Fitting a minibinder to a cyanobacterial NADP oxidoreductase

A phenylalanine, in a loop just beyond a short strand and flanked by helices, marks the binding site on this NADP oxidoreductase from an unclassified member of the Cyanobacteriota. An 89-residue minibinder is modelled against it. All structures and outcomes here come from computation, and none has been checked by experiment.

Target sequence, possibly a single domain: MPIELTSSVAEQIAQLAPGAKVVEAFNLTFVELLQADSRQFGTERPSLLYCGDDADAKAIAAGLIEECGYDAIDAGGLIKARSIEALASIWVQTAAVTGLFPNTGLNILRR

Starting binder: MDYYIDIDIYAKYKKKGKIKIEAASITFYSKKINKKKAAKKLLKAVKKLTKKLKKKGASFFFLFLFLNIYAENGEKVPIYGLLFPFPFS

A model of the two together, with the target as the first chain:
């Protein structure tokens, strides 16, 4: 990685609550999409990356993401929150600059 | 196993140069972690909170989501998220 990311809000929360099994989720969606009647874009659902260090906690979070109408994508350990939070920052900026906000979401395409 | 599920949503916004916080909280018990019920309650709480903020004249706000799940043995599973709604003009 050519740029060093050294912290995240999620990791700080884990430090302040050392018994908690922290999972970062929902950081890649706009509230407008979350509260809409549907998350569907035609036949597609938007994707949300999530991360954490505890497999059971991650499974609960993934289930919640799916039930909210998103495709849950496991990004790995809690250290990945640094990358997810950076992605959220550029996503918000991009959506604003391009005029895509608010009726937009990220989608991980697979073949 | 019985679970205690607590959903806390905080909105941080600015009004007349001051930082303000509004909150919504929903709590329920379940014999298993009922993700469908939790999702339904989460979506409802977000909608209610954002409607309240717009009535108060908040045109821009950050939402913070905490979902706390406790097994009857006290185990906690907090879920953190950050939502960035942009205001409409």

The binder's first helix lies against the target's Ile60, Glu67, Leu34 and Phe26, while its fourth strand runs along the target strand from Lys21 to Ala25. Each mutant is made from the best design so far and compared with it.

For Leu83Met + Pro87Val, the prediction is that binding improves. Met83, on the fourth strand, rests against the target's Phe26 as leucine did. In the following loop, Val87 brushes the target's Glu32 and Phe101, where proline had no lasting contact. Neither change can be credited alone, and both are carried forward.

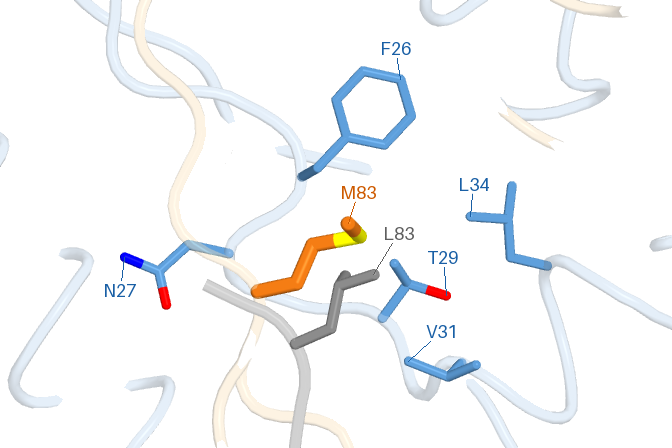
Leu83Met near the target's Phe26, Thr29 and Leu34, with the old side chain gray, the new one orange and target residues blue. Dashes in these pictures mark polar contacts in a single prediction; some don't hold up in repeat predictions, and the text doesn't count them.

Given Leu82Met, the binder will likely hold the target no differently. Leu82, on the fourth strand, touches the target's Val9 and Asn27 and forms backbone hydrogen bonds with Ala25 and Asn27. Methionine keeps only a bond to Asn27, at no apparent cost, and leucine stays.

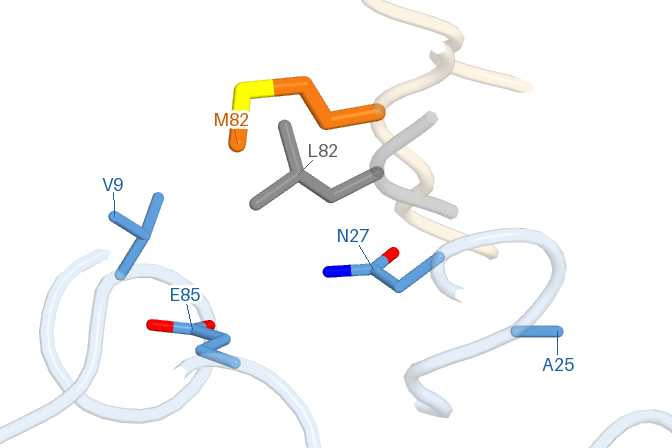
Leu82Met beside the target's Val9, Ala25 and Asn27.

Between the Lys36Gln mutant and the best design so far, the predicted better binder is the existing design. Both side chains reach from the first helix to the target's Glu67, but with glutamine the binder shifts and its fourth strand loses contacts with the target's Lys21, Ala57 and Ala61. A positive charge near the glutamate may help set the pose.

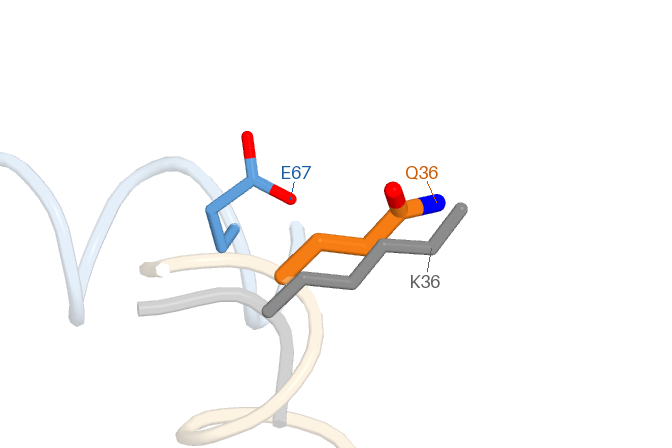
Lys36Gln beside the target's Glu67.

With Lys47Arg, the modelled binder performs like the best design so far. This helix lysine only grazes the target's Gln35, whereas arginine lies against it and hydrogen-bonds to the backbone of Gln35 and Ala36. It also approaches the target's Arg39, and repulsion may cancel the gain. Lysine stays.

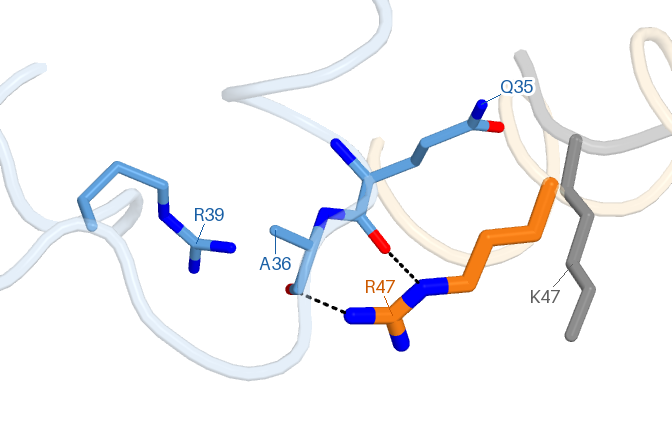
Lys47Arg near the target's Gln35, Ala36 and Arg39.

The Met83Trp mutant should bind less avidly than the best design so far. Methionine settles against the target's Phe26, but tryptophan only skims Phe26 and Thr29. The rigid indole probably fits poorly where a slimmer aliphatic chain can adapt.

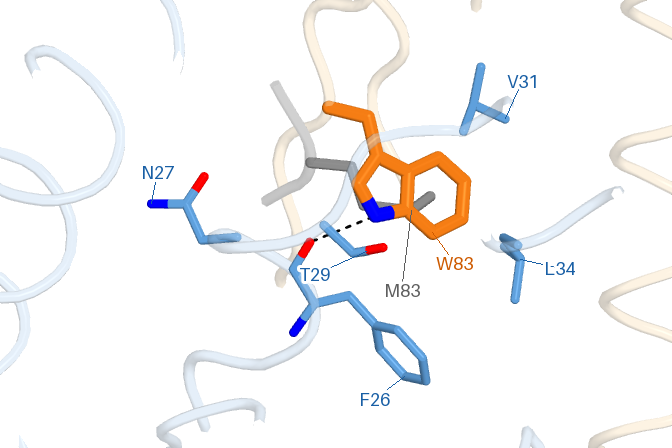
Met83Trp near the target's Phe26 and Thr29.

For Ala39Pro, predicted binding deteriorates sharply. Ala39 sits in the first helix against the target's Glu67, and with proline there the complex has no reliable modelled arrangement. Proline cannot donate the backbone hydrogen bond a helix needs, so it plausibly distorts this part of the binding face.

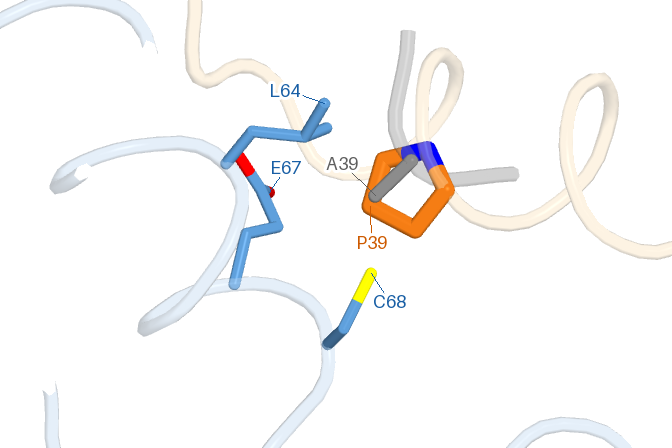
Ala39Pro near the target's Leu64, Glu67 and Cys68.

If the binder carries Leu65Lys, it is expected to bind worse. Leu65, on the third strand, meets the target's Phe26. Lysine gives this up for a glancing touch on the target's Leu34, and the binder's Leu63 parts from the target's Val31. A charge seems ill suited to this nonpolar patch.

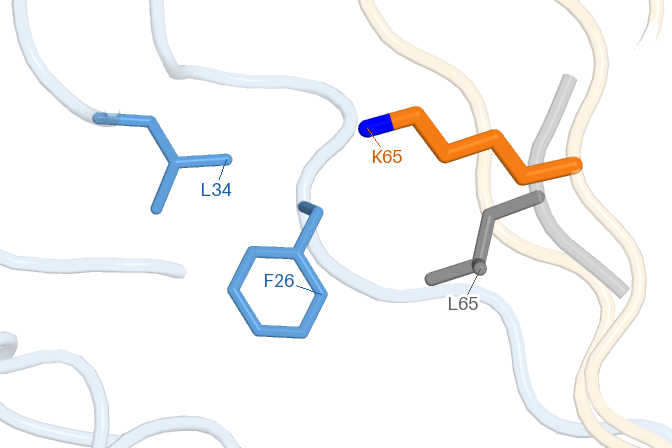
Leu65Lys near the target's Phe26 and Leu34.

Set against Lys35Tyr, the best design so far remains the better predicted binder. The helix lysine lies over the target's Gly63, and tyrosine spreads onto Ile60 and Glu67 as well. The wider contact does not explain the loss, though the ring may be awkward between closely set helices.

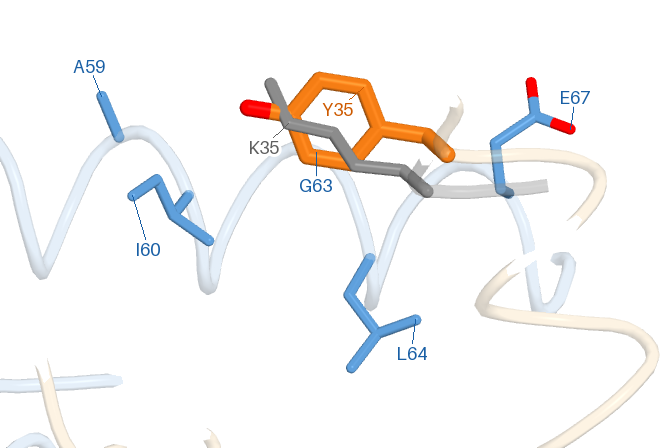
Lys35Tyr near the target's Ile60, Gly63 and Glu67.

With Pro78Leu, the modelled binder far outperforms the best design so far. Proline, in the fourth strand, merely leans on the target's Ala20 and Lys21. Leucine touches the target's Val22 and makes backbone hydrogen bonds with Lys21 and Val23. Unlike proline it has an amide hydrogen to donate, which probably lets the two strands pair more completely as a shared sheet. Farther along, the binder's Tyr80, Phe84 and Phe86 gain contacts with the target's Glu24, Phe30 and Glu32, respectively. The change is carried forward.

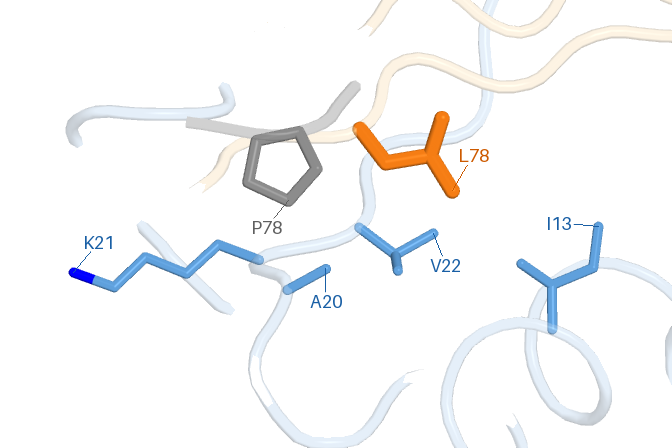
Pro78Leu beside the target's Ala20, Lys21 and Val22.

The Phe84Pro mutant should bind about as avidly as the best design so far, which now includes Leu78. The loop residue Phe84 touches the target's Phe30, Ala88 and Val92 and has a backbone hydrogen bond with Val31. Proline loses the bond and Ala88 but keeps Phe30 and Val92 and adds Thr29, which may be enough nonpolar contact. Phenylalanine stays.

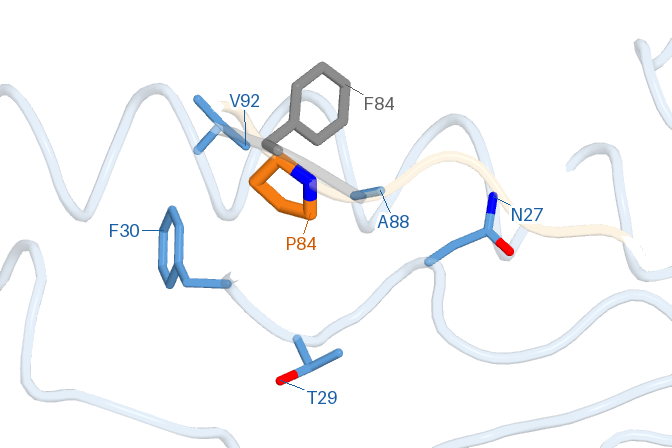
Phe84Pro near the target's Thr29, Phe30 and Val92.

For Lys76Tyr, predicted binding holds steady. Either residue, on the fourth strand, touches the target's Ala20 and makes a backbone hydrogen bond with Lys21. The position appears to work mainly through its backbone, and lysine is retained.

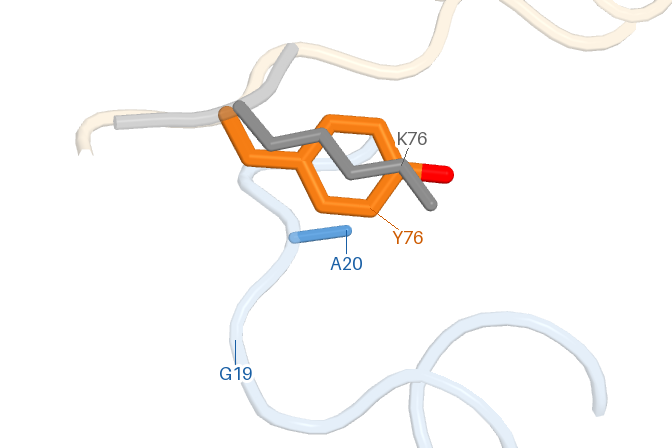
Lys76Tyr beside the target's Gly19 and Ala20.

Given Phe84Pro + Phe86Arg, the binder will likely attach much as before. Pro84 behaves as it does alone. In the same loop, Phe86 rests on the target's Glu32, while arginine forms a salt bridge with it and also touches Val31. Water may compete for that ion pair, leaving little net gain. Neither change is kept.

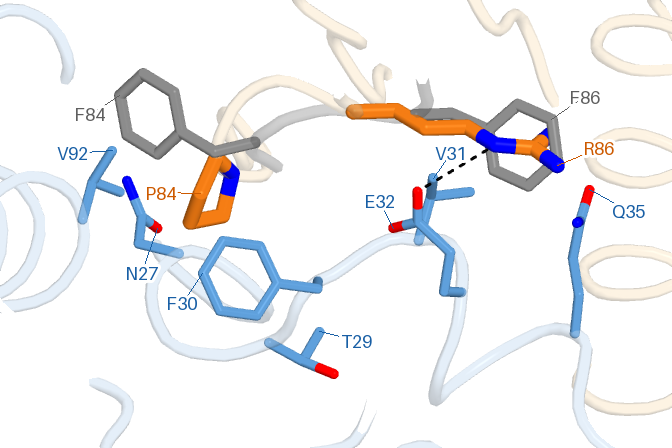
Phe84Pro + Phe86Arg near the target's Phe30, Val31, Glu32 and Val92.

Between Lys35Thr + Val77Thr and the best design so far, neither is predicted to bind better. Thr35 keeps the helix contact with the target's Gly63 and adds Leu64. On the fourth strand, Thr77 meets the target's Ala57 just as the similarly shaped valine does. The pair is set aside.

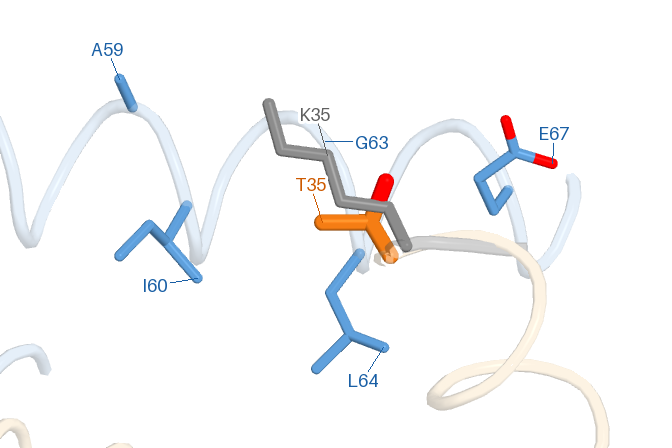
Lys35Thr near the target's Ile60, Gly63 and Leu64.

With Lys35Val + Glu75Leu, the modelled binder matches the best design so far. Val35 adds the target's Ile60 to the Gly63 contact. On the fourth strand, Leu75 trades a salt bridge with the target's Lys21 for contact with Ala20. The binder's helix gains nonpolar contacts but loses the hydrogen bond from its Thr50 to the target's Gln35. Gains and losses may balance, and neither change is kept.

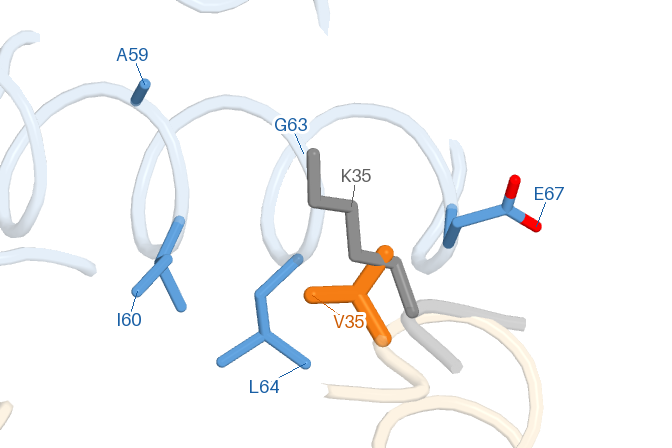
Lys35Val near the target's Ile60 and Gly63.

The Val87Gly mutant should bind much like the best design so far. Valine now lies against the target's Phe101, while glycine only brushes Glu32. The binder's Phe88 takes up the contact with Phe101, perhaps compensating. The valine side chain thus looks dispensable here, though it stays.

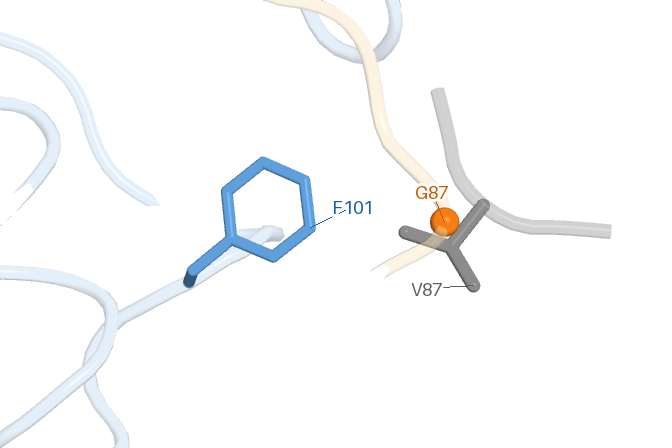
Val87Gly near the target's Phe101.

For Lys35Asn + Ala39Leu, predicted binding falls steeply. Asn35 loses the contact with the target's Gly63 and finds no stable replacement, while Leu39 reaches Cys68 as well as Glu67. The binder's Thr50 and Phe61 also lose packing against the target's Gln35 and Val31. Leucine may wedge the helices apart, but the two changes cannot be separated.

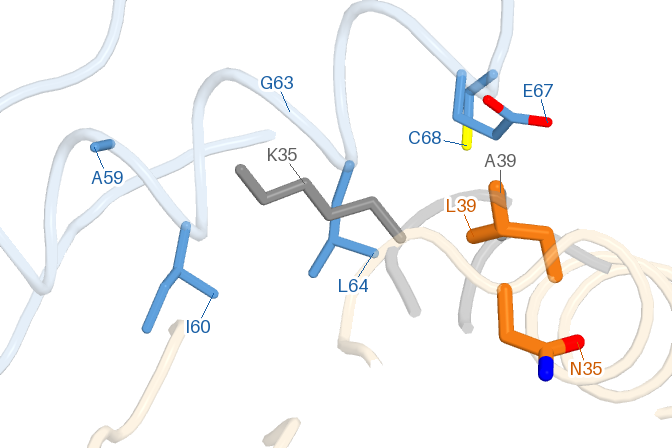
Lys35Asn + Ala39Leu near the target's Gly63, Glu67 and Cys68.

If the binder carries Leu67Lys, it is expected to bind far worse. This third-strand leucine makes only slight contact with the target's Leu64, and lysine has no persistent target contact. So small a difference does not explain the drop. The leucine may instead support the binder's own fold, which a charge could disturb.

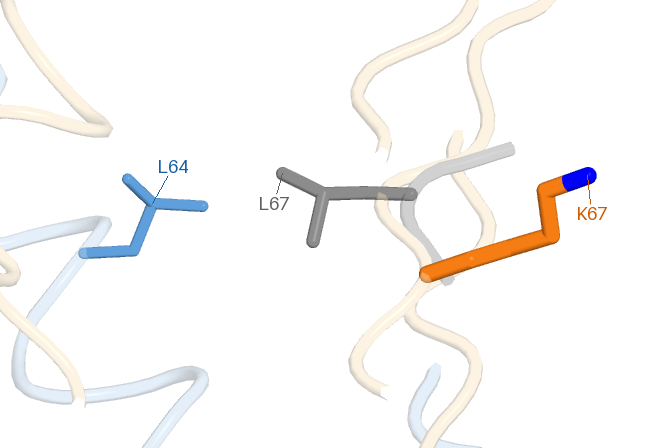
Leu67Lys near the target's Leu64.

Between Leu82Thr and the best design so far, the prediction favors neither. In this design Leu82 only grazes the target's Phe26 and Asn27, and threonine does the same. As with methionine, the side chain seems to matter little, and leucine remains.

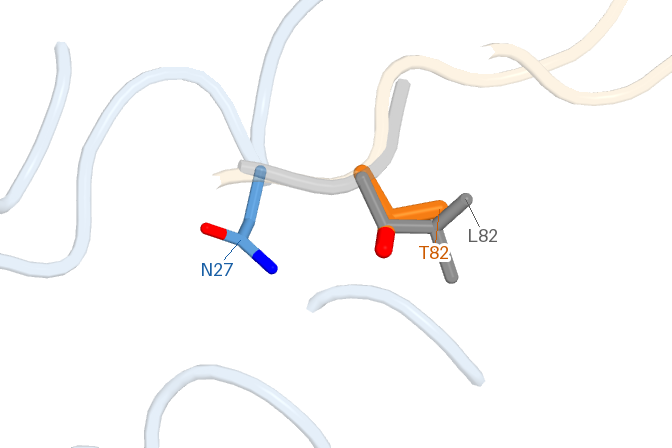
Leu82Thr beside the target's Asn27.

The best design overall is Pro78Leu + Leu83Met + Pro87Val. It has a confidently modelled interface and is predicted to bind far better than the starting binder.

Final binder: MDYYIDIDIYAKYKKKGKIKIEAASITFYSKKINKKKAAKKLLKAVKKLTKKLKKKGASFFFLFLFLNIYAENGEKVLIYGLMFPFVFS

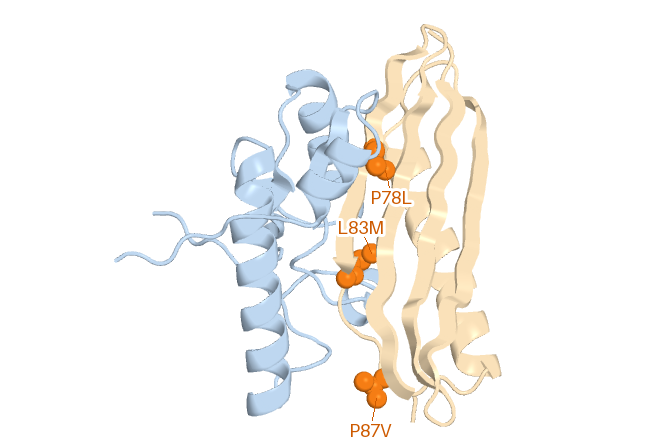
The whole final complex, with the target pale blue, the binder pale orange and side chains that differ from the start as orange spheres.

The predictions favor, above all, a binder strand that pairs with the target's Lys21, Val23 and Ala25 through the backbones of binder residues 76, 78 and 80. Position 78 does much better with leucine than proline, and Tyr80 also covers the target's Val9, Ala10 and Ile13. Around the target's Phe26, they favor aliphatic side chains such as Leu65 and Met83, and disfavor lysine at 65 and tryptophan at 83. Binder position 67 likewise wants leucine over lysine, despite its slight contact.

Along the binder's helix, the predictions favor Lys36 and a small, helix-compatible Ala39 facing the target's Glu67. Proline at 39, tyrosine at 35 and the pairing of Asn35 with Leu39 are best avoided. Binder positions 47, 76, 82, 84 and 87 tolerate the substitutions tried, and on this surface an added contact or salt bridge does not by itself improve predicted binding.